# Side-chain replacements in a nanobody against a DUF3896 protein

The target is a DUF3896 family protein from Robertmurraya.

Target sequence: MEYKERVFVMNYDEIKHDITLKIEGLQKRLDDPDLTPSESEMIQNMIDNYQYISELAEMNHYHRGLL

Starting nanobody, numbered sequentially along the chain: QVQLVESGGGLVQAGGSLRLSCAASGRTLDDYFIGWFRQAQGKEREFVATINWSNGFTYYTNSVKGRFTISRDDATNTVYLQMNSLKPEDTAIYYCAASLLRRGGSGSGPSLISYWGQGTQVTVSS

Predicted structure:
Amino acid sequence: MEYKERVFVMNYDEIKHDITLKIEGLQKRLDDPDLTPSESEMIQNMIDNYQYISELAEMNHYHRGLL
Amino acid sequence: QVQLVESGGGLVQAGGSLRLSCAASGRTLDDYFIGWFRQAQGKEREFVATINWSNGFTYYTNSVKGRFTISRDDATNTVYLQMNSLKPEDTAIYYCAASLLRRGGSGSGPSLISYWGQGTQVTVSS
Repeated sequence: MEYKERVFVMNYDEIKHDITLKIEGLQKRLDDPDLTPSESEMIQNMIDNYQYISELAEMNHYHRGLL
Repeated sequence: QVQLVESGGGLVQAGGSLRLSCAASGRTLDDYFIGWFRQAQGKEREFVATINWSNGFTYYTNSVKGRFTISRDDATNTVYLQMNSLKPEDTAIYYCAASLLRRGGSGSGPSLISYWGQGTQVTVSS
């Protein structure tokens, strides 16, 4: 019974799940009251980059074949 | 307008290495994510890796993490994908893509503008 391991997991779903977890972890770090402004900016920049990758993966998923 | 030319594909034995190149021309890449997608015969095209041209941020799909490395060369406007420890499952046409998120100034909302190369074949034999 290895169907789950042989079924091709959709690239989009895997990326979206991974990015969601990464953003959640970074958002929790933003809640640290001891963060410096520089640390807070760095964490927000990381969140922004992950959100951008999520948008790119979504575009590839929904717009494949349109170009 | 951005034009992308891939090169470096070929036939390699499992465990081997290849280096793909994506040469970009037409405009500056400062706000672009440049990266790679791949499509195996009979399968959906999938994301592989990308780099933010401005700041070097990288992201990899899990199946290539630790084996593939994406990098950029500002002097030649080229992105590289170093592929190590290749597996037969990596066999695909690899497409370079450049993507820019343009934010609408008023009421339009953001849009994603993407440019694609024509692809380069990578074949990994066991």

Every structure and outcome here reflects a computer prediction of the interface, and none has been measured in an experiment.

Design 1. The binder's F57, in CDR2, packs against the target's N49, Y50 and I53. The replacement F57T ranks worse than the starting design and yields no reliable binding pose. Threonine is small and partly polar, so it probably cannot cover the helix surface that the phenyl ring does.

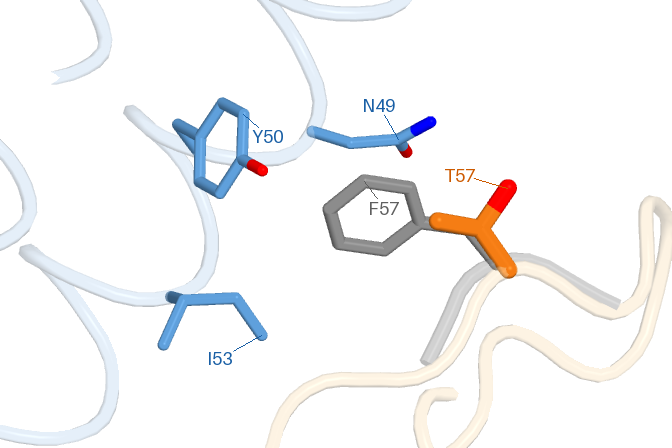
F57T overlaid on the earlier pose near N49, Y50 and I53, with the old side chain gray, the new one orange and target residues blue. In every panel, a dashed line is a polar contact in that particular model; the description keeps to bonds found in a majority of the models.

Design 2. F57Y adds a hydroxyl to that same ring. This is predicted to be deleterious, and the complex has no dependable pose. Burying a hydroxyl may cost more than it returns here, though there are no contacts to confirm that.

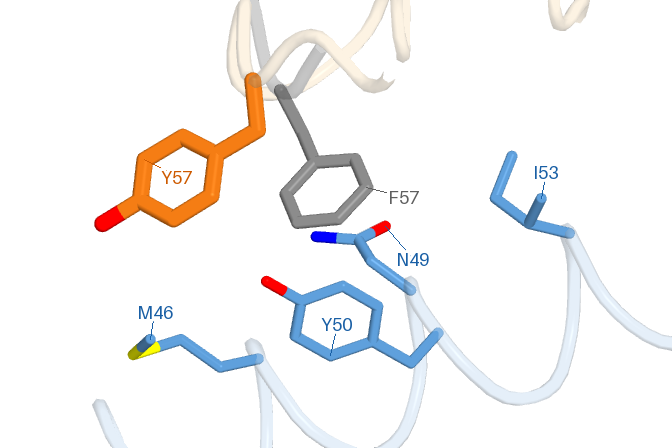
F57Y overlaid on the earlier pose, with the target's M46, N49, Y50 and I53.

Design 3. F57R puts a long, positive side chain where the ring meets the target's N49, Y50 and I53. Predicted binding is reduced, and the binder's placement becomes uncertain. Arginine likely fits poorly against these uncharged neighbors.

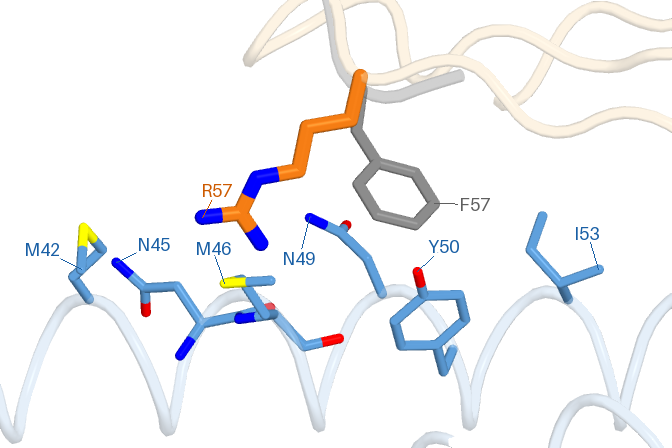
F57R overlaid on the earlier pose, along the target helix from M42 to I53.

Design 4. F33H changes a CDR1 ring that rests on the target's N49, Y52 and I53, while S114R changes a CDR3 serine that grazes its M59. The pair ranks worse, with no trustworthy pose. Both bring more polar groups toward largely nonpolar surface, and either could be responsible.

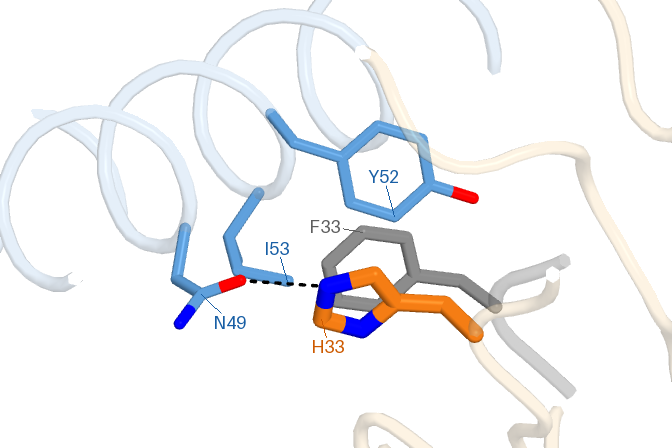
F33H beside the target's N49, Y52 and I53.

Design 5. F57H is combined with Y59M in CDR2. Next to F57's patch, the binder's Y59 packs on the target's I15, I19, Y50 and I53 and hydrogen-bonds to D18. The result is a poorer predicted binder without a settled pose. Methionine cannot reproduce the tyrosine's hydrogen bond, and histidine is more polar than phenylalanine, but the two effects cannot be separated.

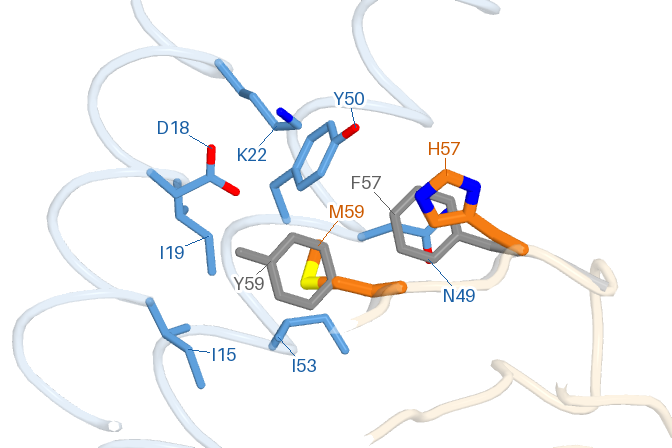
Y59M and F57H overlaid on the earlier pose, with target residues including I15, D18, Y50 and I53.

Design 6. N55 in CDR2 only brushes the target's N49. Replacing it with lysine, N55K, is predicted to impair binding, and no clear pose emerges. Losing such a light contact hardly explains this, so the lysine itself may be unwelcome.

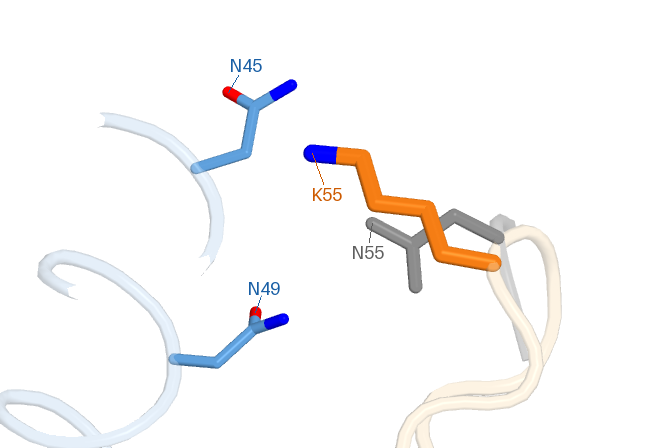
N55K near the target's N45 and N49.

Design 7. L101R alters a CDR3 leucine that packs on the target's Y52 and E55 and makes a backbone hydrogen bond to Y52. It is predicted to be beneficial and becomes the working design. The arginine keeps the packing and forms a salt bridge with E55, although the backbone bond is not seen. The binder's L112 also gains contact with the target's E55, and W116 with M59. Arginine probably suits this spot because its stem can lie against a ring while its tip pairs with an acid.

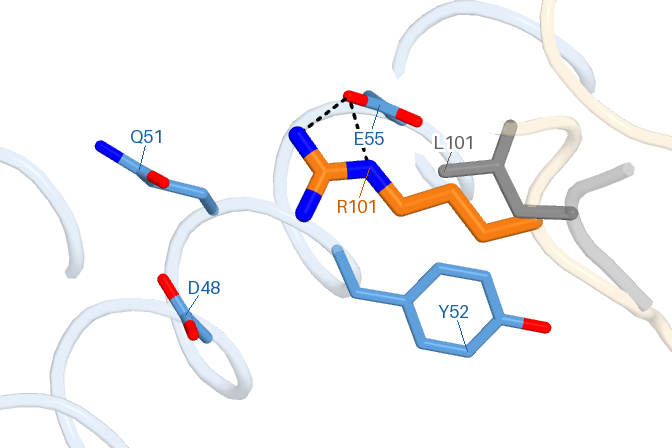
L101R with the target's D48, Q51, Y52 and E55.

Design 8. T50R replaces a CDR2 threonine that touches the target's L56, and L112Y replaces a CDR3 leucine lying on its E55, L56 and M59. Together they rank far worse than the working design, leaving no reliable pose. Both new side chains are larger, so crowding around L56 is plausible, from one or both.

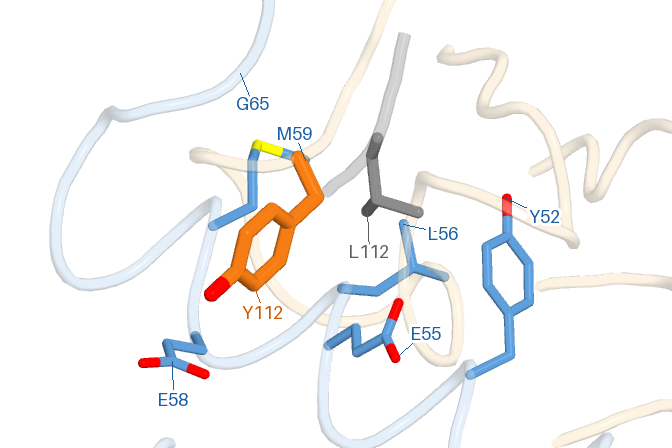
L112Y overlaid on the earlier pose, with target residues including E55, L56 and M59.

Design 9. F33Y adds a hydroxyl to the ring on the target's N49, Y52 and I53, and S99K lengthens a CDR3 residue in faint contact with its L56. Predicted binding is greatly reduced, and the pose is unresolved. This nonpolar patch may have little room for an added hydroxyl or charge, though neither replacement is tested alone.

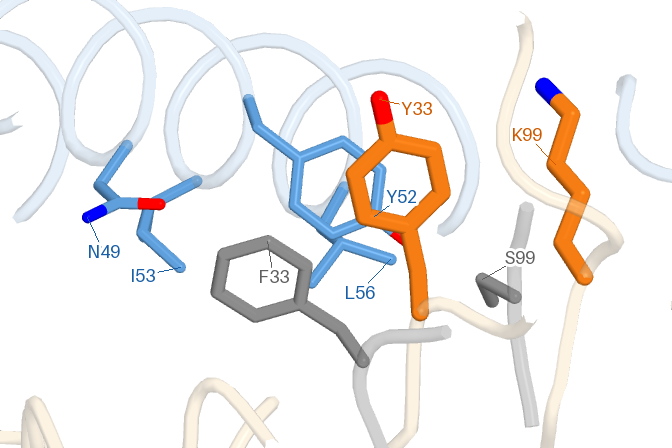
F33Y and S99K overlaid on the earlier pose, near the target's N49, Y52, I53 and L56.

Design 10. I113G removes a CDR3 side chain that has no consistent contact with the target. The design is a much poorer predicted binder, with no credible pose. Interface contacts do not explain this. The isoleucine may help hold the loop in shape, and glycine would loosen it.

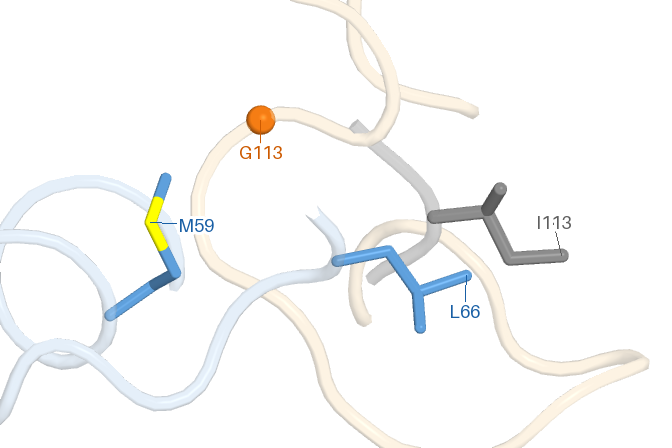
I113G overlaid on the earlier pose, with the target's M59 and L66.

Design 11. I113Y puts a large aromatic side chain at the same position. It ranks far worse, again without a dependable pose. Since both shrinking and enlarging the residue are unfavorable, isoleucine may fill a snug space within the binder.

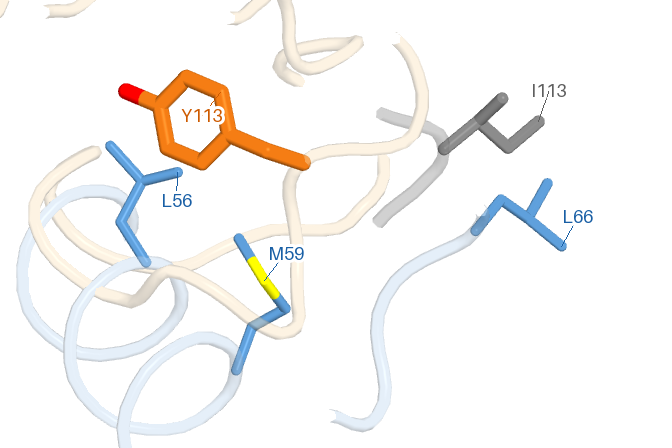
I113Y overlaid on the earlier pose, with the target's L56, M59 and L66.

Design 12. N55E places an acid at the CDR2 position that skims the target's N49. The replacement is predicted to improve binding and joins L101R in the working design. The glutamate hydrogen-bonds to the target's N45 and N49, and the binder's F57 picks up contact with M46. Glutamate reaches farther than asparagine and can accept bonds from both amides, which lysine's tip cannot. That may be why these two long side chains fare so differently.

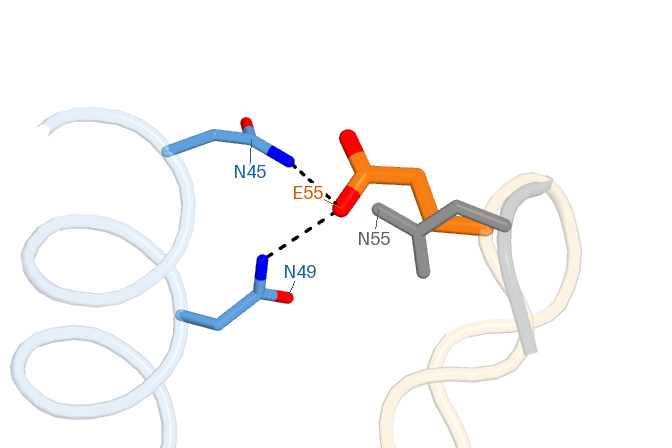
N55E with the target's N45 and N49.

Design 13. F57V puts a small, branched side chain in place of the ring, which now covers the target's M46, N49, Y50 and I53. This is predicted to be strongly deleterious, and the pose is no longer well defined. Valine is nonpolar, so hydrophobicity alone seems insufficient here.

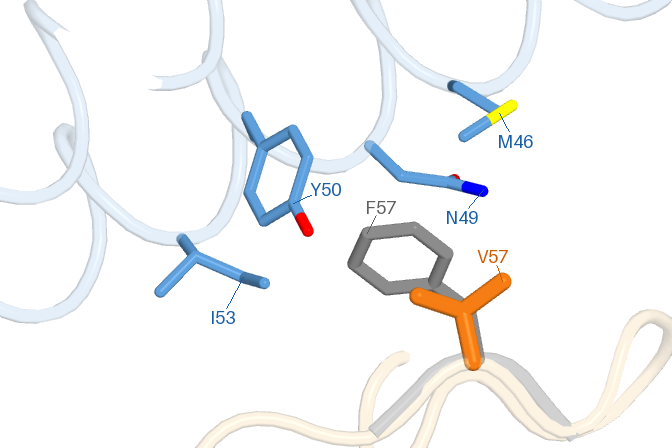
F57V with the target's M46, N49, Y50 and I53.

Design 14. F33L trims the CDR1 residue that now packs on the target's N49, Y52, I53 and L56, and N52R replaces a CDR2 asparagine hydrogen-bonded to N49. The pair ranks better, and both are carried into the working design. L33 keeps the target's Y52, I53 and L56 but lets go of N49. R52 retains the bond to N49, packs on Y52 and forms a salt bridge with D48. Elsewhere, the binder's P110 meets the target's H63, while F57 loses M46. The smaller leucine may make room for the arginine, but neither can be credited alone.

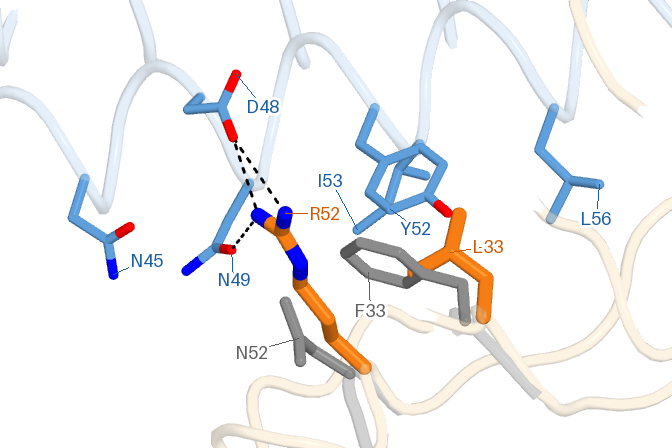
F33L and N52R with target residues including D48, N49, Y52 and I53.

Design 15. L100V shortens a CDR3 residue at the fringe of the target's Y52. It is predicted to be neutral and is not kept. Valine touches Y52 just as lightly, which suggests that this side chain contributes little. The binder's S99 loses a backbone hydrogen bond to Y52, and P110 loses H63, with no evident penalty.

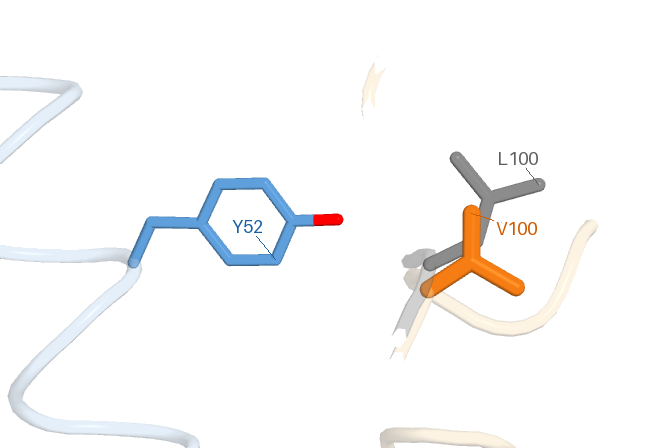
L100V near the target's Y52.

Design 16. F57P exchanges the ring on the target's N49, Y50 and I53 for proline. Predicted binding falls sharply, and no convincing pose remains. Proline offers much less packing surface and may also distort the CDR2 backbone.

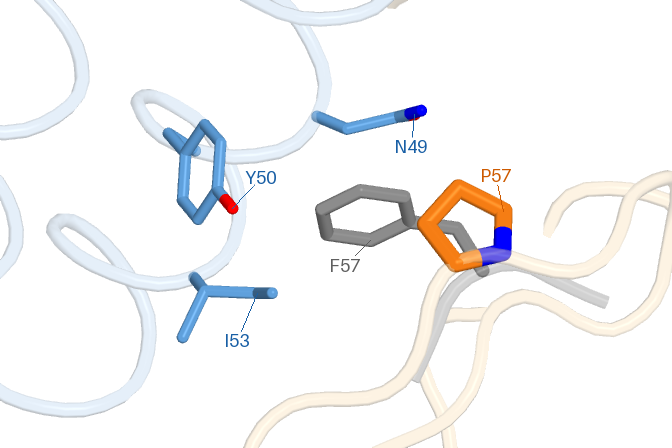
F57P overlaid on the earlier pose, with the target's N49, Y50 and I53.

Design 17. F57L offers those same target residues a sizable aliphatic side chain. It ranks far worse, and the binder cannot be placed with confidence. The patch appears to favor a broad, flat ring over a branched hydrocarbon.

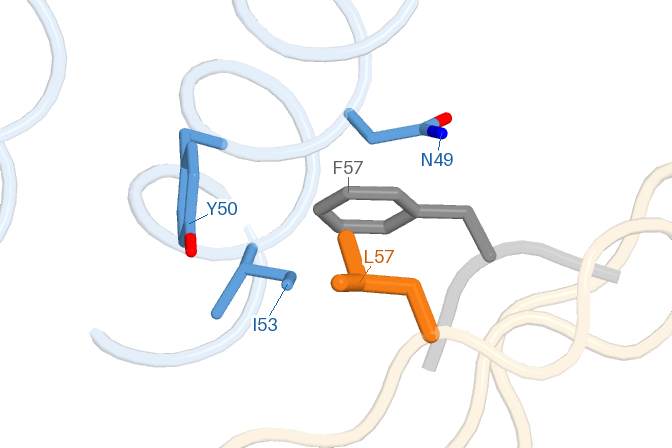
F57L with the target's N49, Y50 and I53.

Design 18. Y32K in CDR1 and L100F in CDR3 change two residues that only graze the target's Y52. Predicted binding is essentially unchanged, and the working design stays as it is. Both new side chains remain marginal to Y52, consistent with tolerant positions at the rim. The binder's T50 loses contact with the target's I53, and S99 loses its backbone bond to Y52.

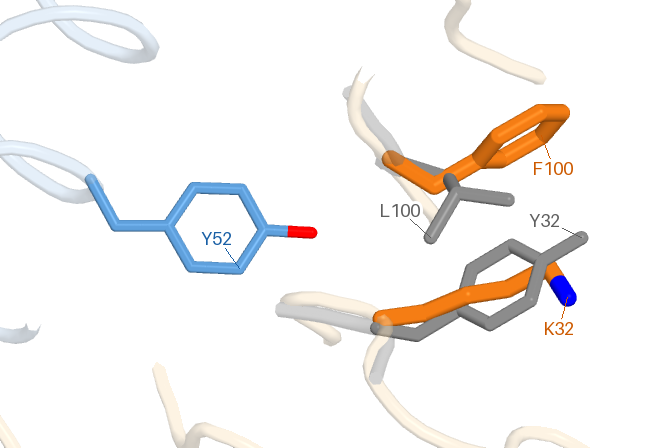
Y32K and L100F near the target's Y52.

Design 19. Y32E puts an acid at the edge of the target's Y52, and F57Y adds a hydroxyl to the ring on its N49, Y50 and I53. The combination is a poorer predicted binder and is set aside. E32 still makes little contact, while Y57 keeps the packing and adds a hydrogen bond to Y50. However, the binder's Y59 loses the target's I15, and W116 loses L67. F57Y also ranks worse alone in design 2, making it a suspect, but Y32E may contribute. An extra hydrogen bond need not improve an interface overall.

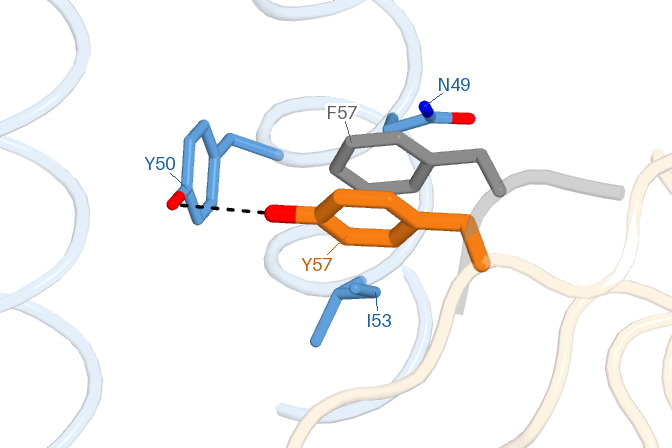
F57Y with the target's N49, Y50 and I53.

The best design overall is design 14, which carries F33L, N52R, N55E and L101R. It ranks far better than the start and has a confidently predicted interface.

Final sequence: QVQLVESGGGLVQAGGSLRLSCAASGRTLDDYLIGWFRQAQGKEREFVATIRWSEGFTYYTNSVKGRFTISRDDATNTVYLQMNSLKPEDTAIYYCAASLRRRGGSGSGPSLISYWGQGTQVTVSS

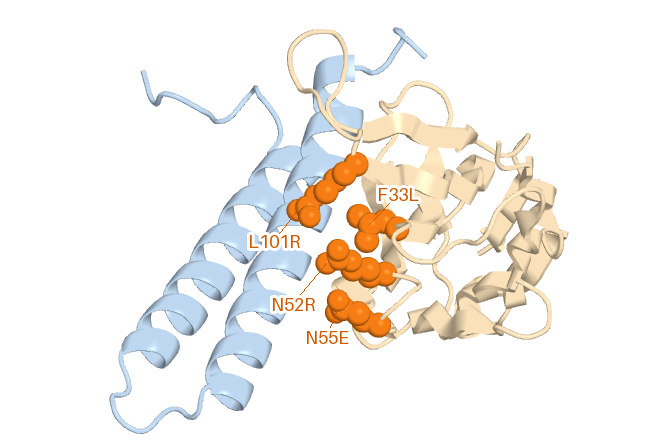
The whole final complex, with the target pale blue, the binder pale orange and the side chains that differ from the start as orange spheres.

The predictions favor a binder that covers the target's Y50, Y52, I53 and L56 with well-fitted, mostly nonpolar side chains. Binder position 57 is the most thoroughly tested, and every alternative to phenylalanine ranks worse. Beside it, Y59 spans the target's I15, I19, Y50 and I53 and bonds to D18, while leucines at 33 and 112 cover Y52 and L56. The framework contributes too, although it is never varied: the binder's F37 packs on the target's L56 and N60, F47 packs on I15 and L56, and E44 pairs with R64.

Around this core, the predictions favor long, charged side chains with specific partners. In the final complex, the binder's R101 forms salt bridges with the target's D48 and E55, and R52, introduced together with L33, also pairs with D48. Both arginines lie against the target's Y52. Glutamate at binder position 55 bonds to the target's N45 and N49.

The replacements to avoid are any of those tried at F57, lysine at 55, and glycine or tyrosine at 113, even though I113 makes no steady target contact. Adding bulk or charge near the target's L56 also looks unfavorable, though that evidence comes from paired replacements. Binder position 100, and perhaps 32, can tolerate change but shows no predicted gain from it.